The target is a putative iron-only hydrogenase system regulator from Bacillota, or possibly one domain of it: MENKIAILSIVVNQKTAENIDQLNSLLHDYQDMIVGRMGIPYRERKVSLIAVIVDGLEDDINSLSGKLGMVPNVTVKTSYANTKDDR

The starting design is a 65-residue minibinder: MSPVLRELARALVKLVMDFPGISKDEAFDLLREMKEEGVPGEVELGDGSPPPPLYDIIEEYRESQ

The two are predicted to dock like this:
Amino acid sequence: MENKIAILSIVVNQKTAENIDQLNSLLHDYQDMIVGRMGIPYRERKVSLIAVIVDGLEDDINSLSGKLGMVPNVTVKTSYANTKDDR
Amino acid sequence: MSPVLRELARALVKLVMDFPGISKDEAFDLLREMKEEGVPGEVELGDGSPPPPLYDIIEEYRESQ
């Protein structure tokens, strides 16, 4: 059993108070495995582009990724570091 | 900069540069704003200048296109 390091690439395609609150609540729930995050507000299109580094169990990373992807208008891609180009 | 933080920066640069309909000038300006979301340790974005490793990653992406 070992921790994995991954990058979550998150796009919020139409920002609303509701989907931002859901997004932030999920990130808070998993904050113990979040190493850092970077975000860019694309205000002209009401979009946020967010990247998050996580360090945790693969099951927990996949759980966070899946829950984020269920938020309306949010898409998530998970990229595992240290893998030989696997997804 | 750690290898993990460098991979994060590459992912975000790609997200911005590949965003549908974005101009290169607008993409570059957005990337400079990434300093607003602190990363514990090394990466802070917010005043319009990418950190030195991020600048190298942006140029690497531009040259690969």

The site lies across target β-strands that present a hydrophobic surface of Met38, Ile40, Leu49, Ala51 and Ile53, with Tyr42 and the charged Arg43, Glu44 and Arg45 alongside. The binder's first helix lays Leu8, Leu12, Leu15 and Phe19 along this surface, while its second helix meets target Ile40 and Tyr42. All structures and changes in binding described here are computed predictions, untested by experiment.

The first mutant of the binder, Phe19→Trp + Leu30→Phe, ranks worse than the start. Binder Phe19 normally nestles among target Tyr42, Arg45, Val47 and Leu49, and binder Leu30 meets target Ile40 and Tyr42. The larger side chains may crowd this corner, but the mutant cannot be placed reliably.

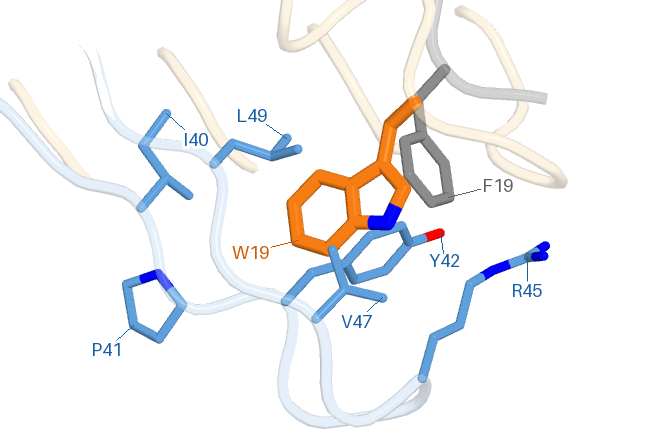
Phe19→Trp, with the old side chain gray, the new one orange and target residues, including Tyr42, Arg45 and Leu49, blue. Here and below, any dashes link polar atoms that lie close in one sampled model; the discussion ignores those that don't recur across predictions.

Leu30→Ile + Val39→Ile also ranks worse. It alters the branching of the side chain facing target Ile40 and Tyr42 and enlarges a loop residue that had no lasting contact. Without a dependable model of the complex, the cause stays open.

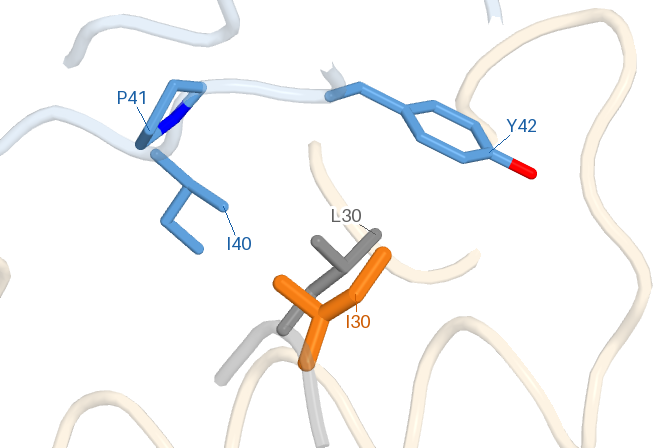
Leu30→Ile beside target Ile40, Pro41 and Tyr42.

Met34→Arg + Pro50→Lys ranks better and becomes the best design so far. In the second helix, arginine keeps methionine's contact with target Ile40, as its long hydrocarbon stem allows, while the loop lysine finds no steady partner. The first helix adds contacts with target Ile7, Met38 and Ile50. Neither mutation can be credited alone.

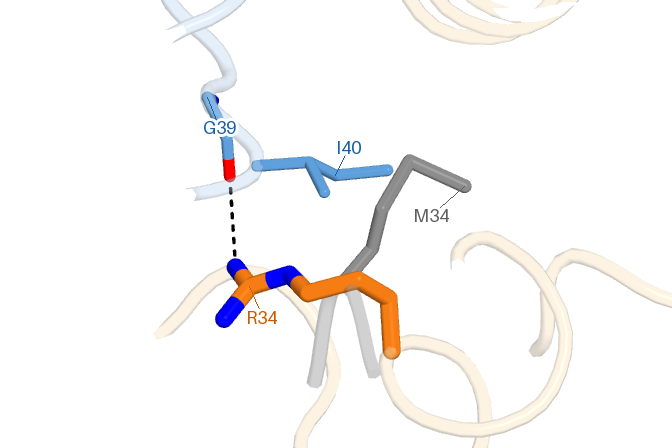
Met34→Arg near target Gly39 and Ile40.

Val39→Glu leaves the ranking about level and is not kept. Neither side chain engages the target consistently from this loop.

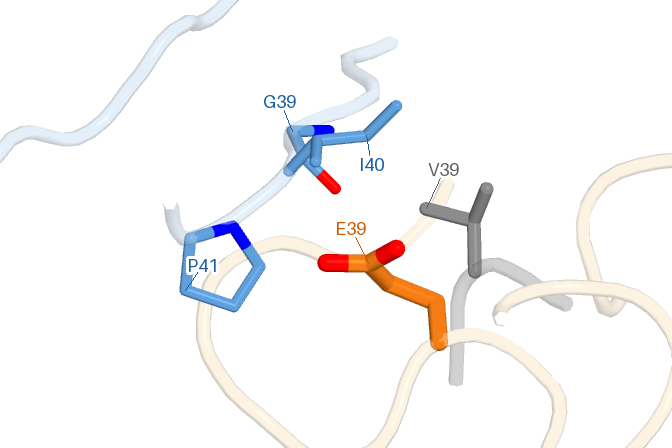
Val39→Glu near target Gly39, Ile40 and Pro41.

Leu12→Ile ranks far better and is carried forward. From the middle of the first helix, both isomers touch target Met38, Ile40 and Ala51, but isoleucine trades target Gly39 for Ile50. Among other rearrangements, binder Glu42 gains a backbone hydrogen bond to target Gly39. The new shape may let the binder's short strand settle against the target's strand.

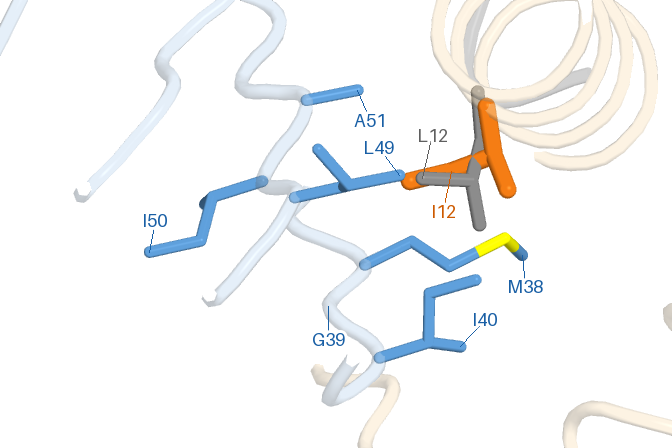
Leu12→Ile among target Met38, Ile40, Ile50 and Ala51.

With Arg34→Ser, the design ranks worse. The arginine by now only grazes target Pro41, Tyr42 and Arg43, and serine loses even that. Shorter reach or serine's lower helix propensity could account for the decline.

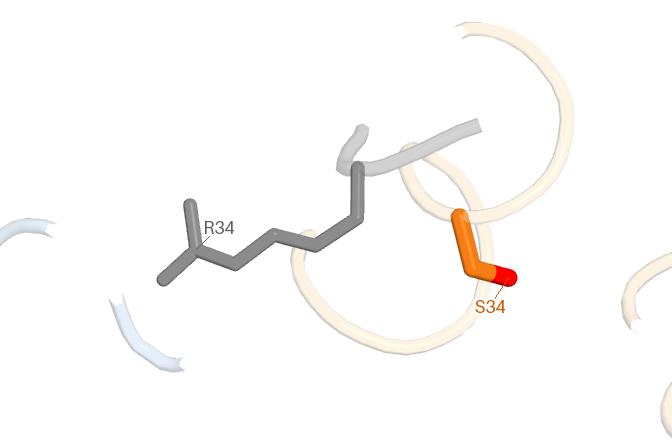
Arg34→Ser in the binder.

Leu54→Glu ranks far worse. Leucine reaches from the third helix to target Met38 and Ile40, whereas glutamate holds no contact and the binder shifts. A carboxylate is costly to bury and probably cannot cover this nonpolar patch.

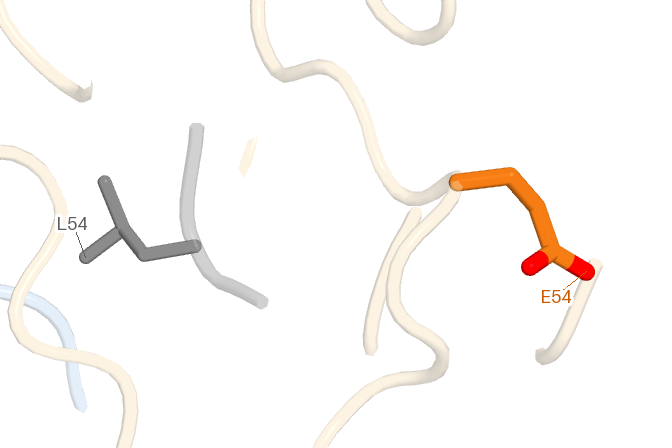
Leu54→Glu in the binder.

The pair Leu30→Met + Arg34→Met likewise ranks far worse. It replaces the second helix's leucine against target Tyr42 and removes the nearby positive charge. No trustworthy placement emerges to show which matters more.

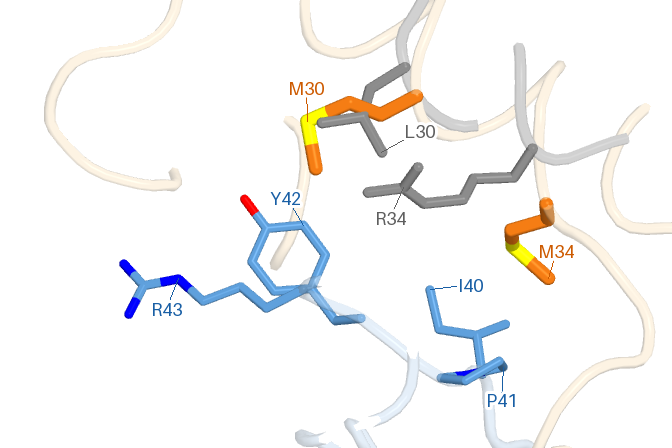
Leu30→Met + Arg34→Met beside target Ile40, Pro41, Tyr42 and Arg43.

Leu8→Ile + Leu30→Ile ranks far worse, conservative though it looks. Binder Leu8 spans target Gly36 to Met38 and Ala51 to Ile53, of which isoleucine retains only Met38 and Ile53. Binder position 30 still meets target Tyr42. Lost coverage at position 8 is a plausible cause, although the two mutations are not separated.

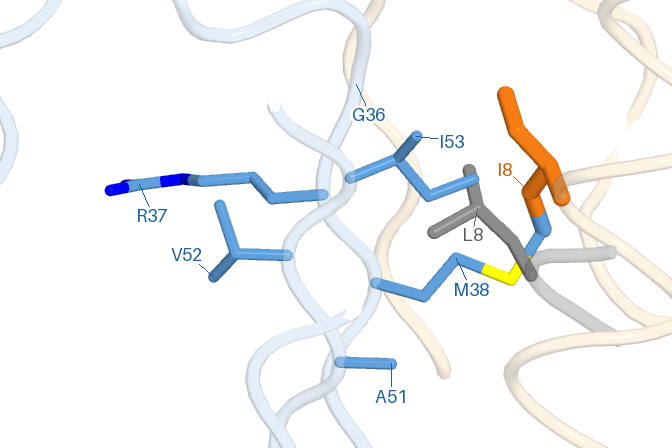
Leu8→Ile facing target Gly36 to Met38 and Ala51 to Ile53.

For Leu8→Gln + Arg34→Met, the ranking is again far worse. A polar amide replaces the leucine bridging two target strands, and the arginine near target Pro41 is lost. The modelled complex is too uncertain to assign blame.

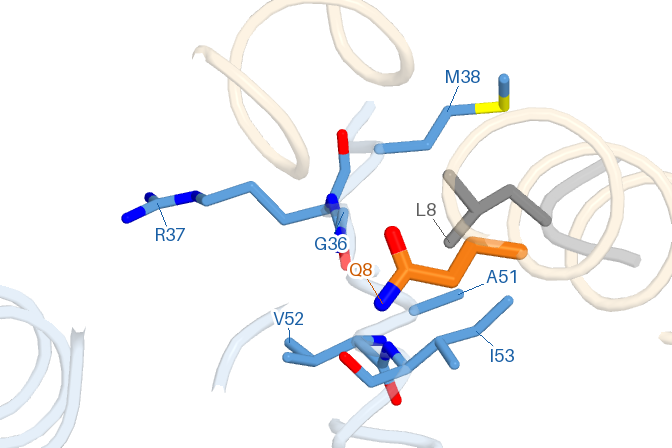
Leu8→Gln near target Arg37, Met38 and Ile53.

Ala11→Glu + Leu15→Lys ranks far worse too. In the first helix, the alanine lightly brushes target Ile7 and Ala51, and the leucine rests on target Ser9 and Leu49. Two long, charged side chains presumably suit this largely nonpolar surface poorly, though no reliable structure confirms it.

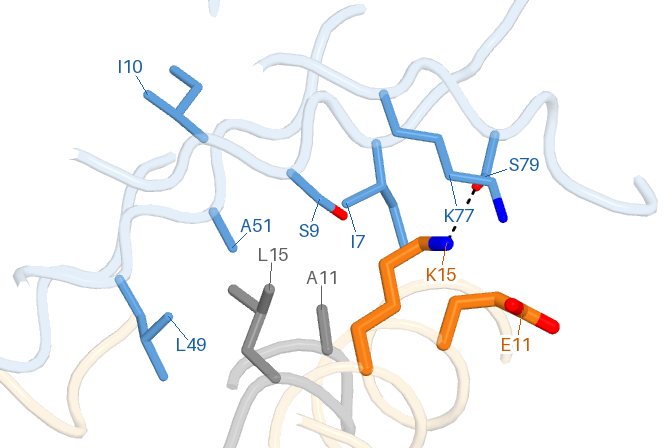
Ala11→Glu + Leu15→Lys near target Ile7, Ser9, Leu49 and Ala51.

In the binder's strand, Glu42→Ile + Val43→Tyr ranks far worse. Position 42 keeps its backbone hydrogen bond to target Gly39, and position 43 still meets target Met38. Only the contact between binder Leu8 and target Val52 disappears, so the contacts do little to explain so large a drop.

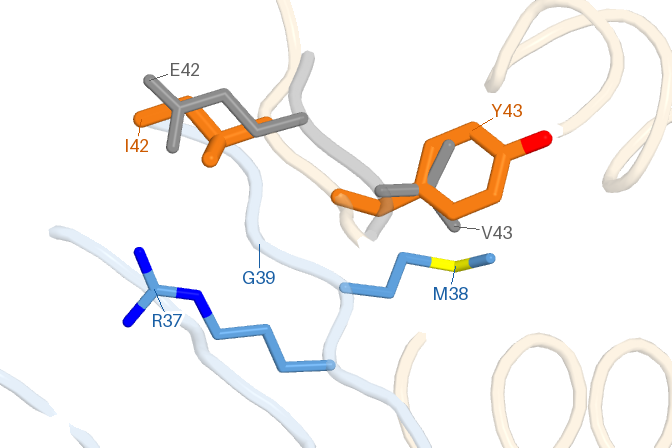
Glu42→Ile + Val43→Tyr along target Arg37, Met38 and Gly39.

Val4→Ile + Ile12→Phe ranks far worse than the best design so far. Near the start of the first helix, residue 4 moves from target Val35 to Ile53, while the phenylalanine exchanges target Ile50 for Gly39. The whole binder shifts, and its Phe19, Pro20 and Leu54 lose touch with target Val11, Tyr42 and Ile40, respectively.

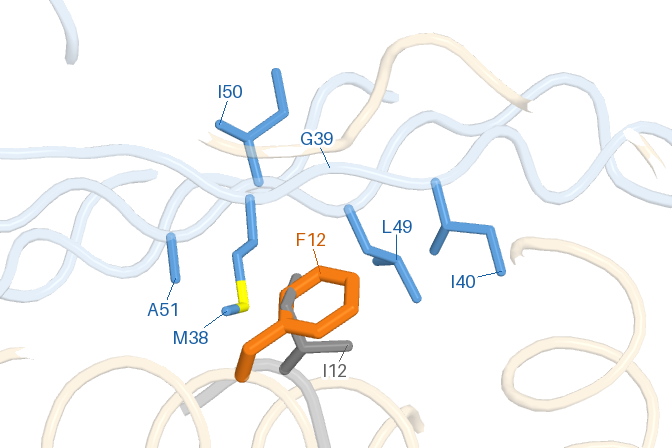
Ile12→Phe among target Met38, Gly39, Ile40 and Ala51.

Ile12→Phe + Pro20→Leu ranks better, and both mutations are kept. The ring now reaches target Leu49 as well as Met38, Gly39, Ile40 and Ala51. At the end of the first helix, leucine takes over proline's contact with target Tyr42, and binder Arg34 gains a salt bridge to target Glu44. Since phenylalanine also appears in the preceding mutant, its effect cannot be read apart from the accompanying mutation.

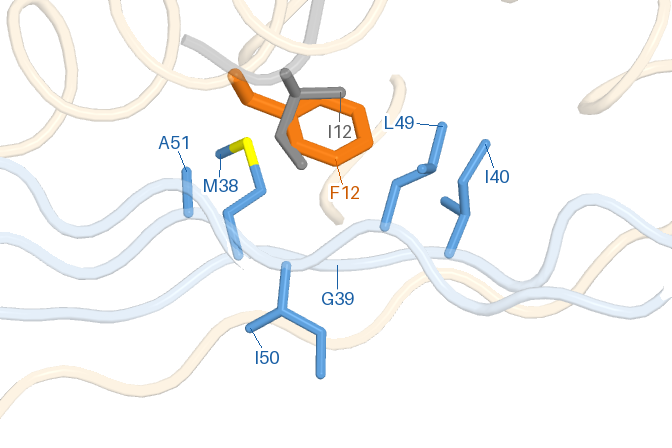
Ile12→Phe with target Met38, Ile40, Leu49 and Ala51.

Leu8→Glu + Val16→Leu ranks about the same and is set aside. The glutamate loses target Met38 but stays against target Gly36, Arg37 and Ile53, adding a hydrogen bond to the backbone of that arginine. Binder residue 16 only skims target Leu49 in either form. The new bond may offset lost packing, so position 8 does not appear to exclude every polar residue.

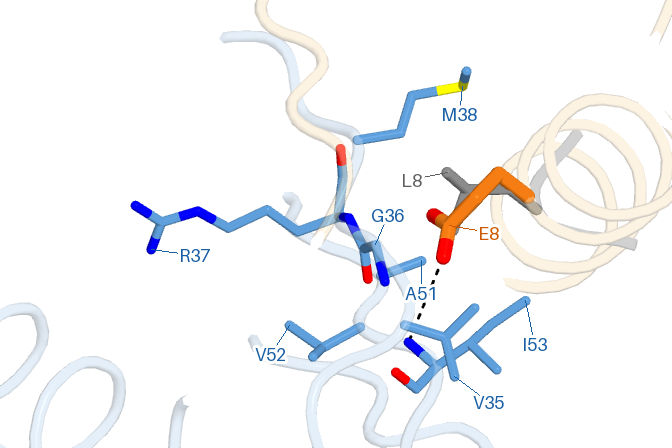
Leu8→Glu beside target Gly36, Arg37, Met38 and Ile53.

Leu15→His + Leu20→Pro ranks far worse. Histidine stays against target Ser9 and Leu49 and forms hydrogen bonds to the backbone of target Ile10 and Ile50, while the restored proline lacks leucine's contact with target Tyr42. The binder moves, drawing its Phe12 off target Leu49 and its Leu54 off target Gly39 and Ile40. The added bonds apparently fail to repay the lost packing.

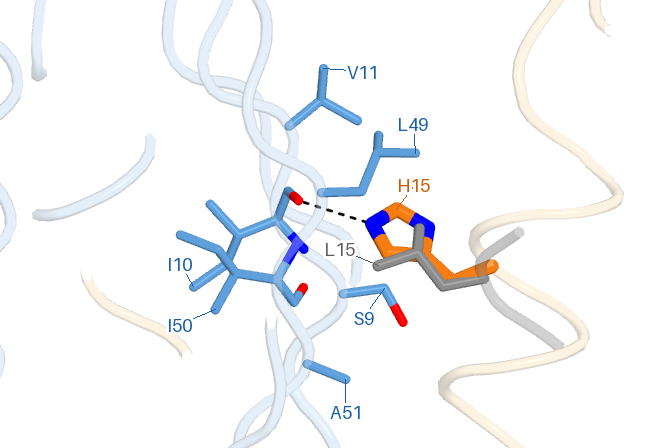
Leu15→His near target Ser9, Ile10, Leu49 and Ile50.

With Glu7→Leu + Val39→Glu, the design ranks better, and the pair is adopted. In the first helix, leucine settles onto target Ile53, which glutamate scarcely reached. Binder residue 39 gives up target Pro41 for a salt bridge to target Arg43. Val39→Glu alone made little difference in an earlier design that lacked this bridge, so the gain may come from the leucine, the glutamate's new setting, or both.

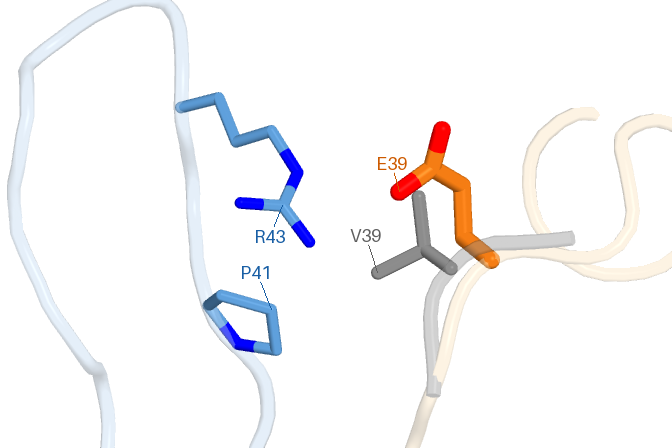
Val39→Glu with target Pro41 and Arg43.

Glu44→Gln + Tyr55→Phe ranks essentially unchanged and is not retained. Binder residue 44 keeps its backbone bond to target Arg37, and a hydrogen bond and packing with that arginine replace the salt bridge, perhaps an even trade. In the third helix, either ring at position 55 makes only glancing contact with target Ile40.

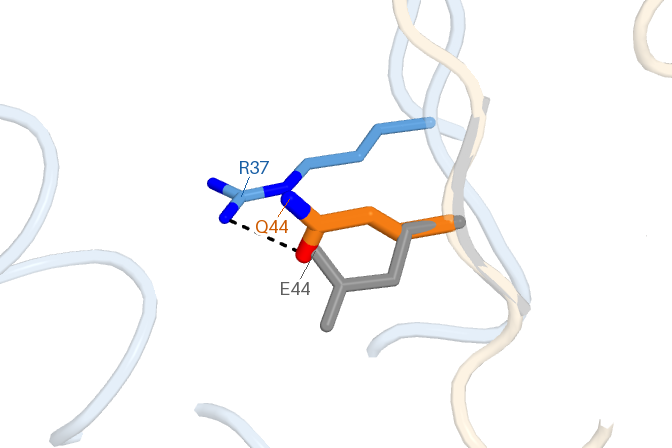
Glu44→Gln beside target Arg37.

The best design overall carries Glu7→Leu + Leu12→Phe + Pro20→Leu + Met34→Arg + Val39→Glu + Pro50→Lys. It ranks far better than the start and has a confidently predicted interface. Its sequence is: MSPVLRLLARAFVKLVMDFLGISKDEAFDLLRERKEEGEPGEVELGDGSKPPPLYDIIEEYRESQ

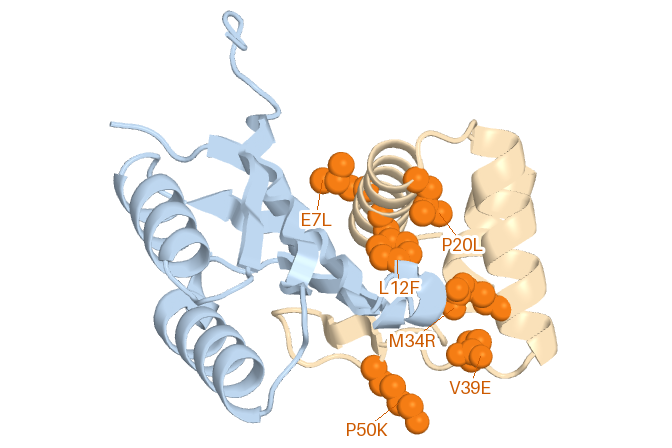
The final complex, with the target pale blue, the binder pale orange and side chains that differ from the start as orange spheres.

Against this target, the predictions favor a hydrophobic helix face laid across the strands. Binder Leu7 and Leu8 cover target Ile53, and binder Ala11, Leu15 and Phe19 extend the face from target Ile7 to Leu49. Central position 12, over target Met38 and Ile40, does well with isoleucine, or with phenylalanine when Leu20 accompanies it. Binder Leu54 covers the same patch, while binder Leu20 and Leu30 meet target Tyr42.

Around this core, the favored design pairs the backbone of its residues 42, 44 and 46 with target Gly39, Arg37 and Val35. Its Arg34 and Glu39 complement target Glu44 and Arg43, and its position 44 appears to accept glutamate or glutamine. The predictions disfavor glutamate at binder position 54 and serine at 34. Less certainly, because the mutations come in pairs, they disfavor charged or polar residues at 11 and 15, isoleucine or glutamine at 8, tryptophan at 19, bulky replacements at 42 and 43, and substitutions for Leu30.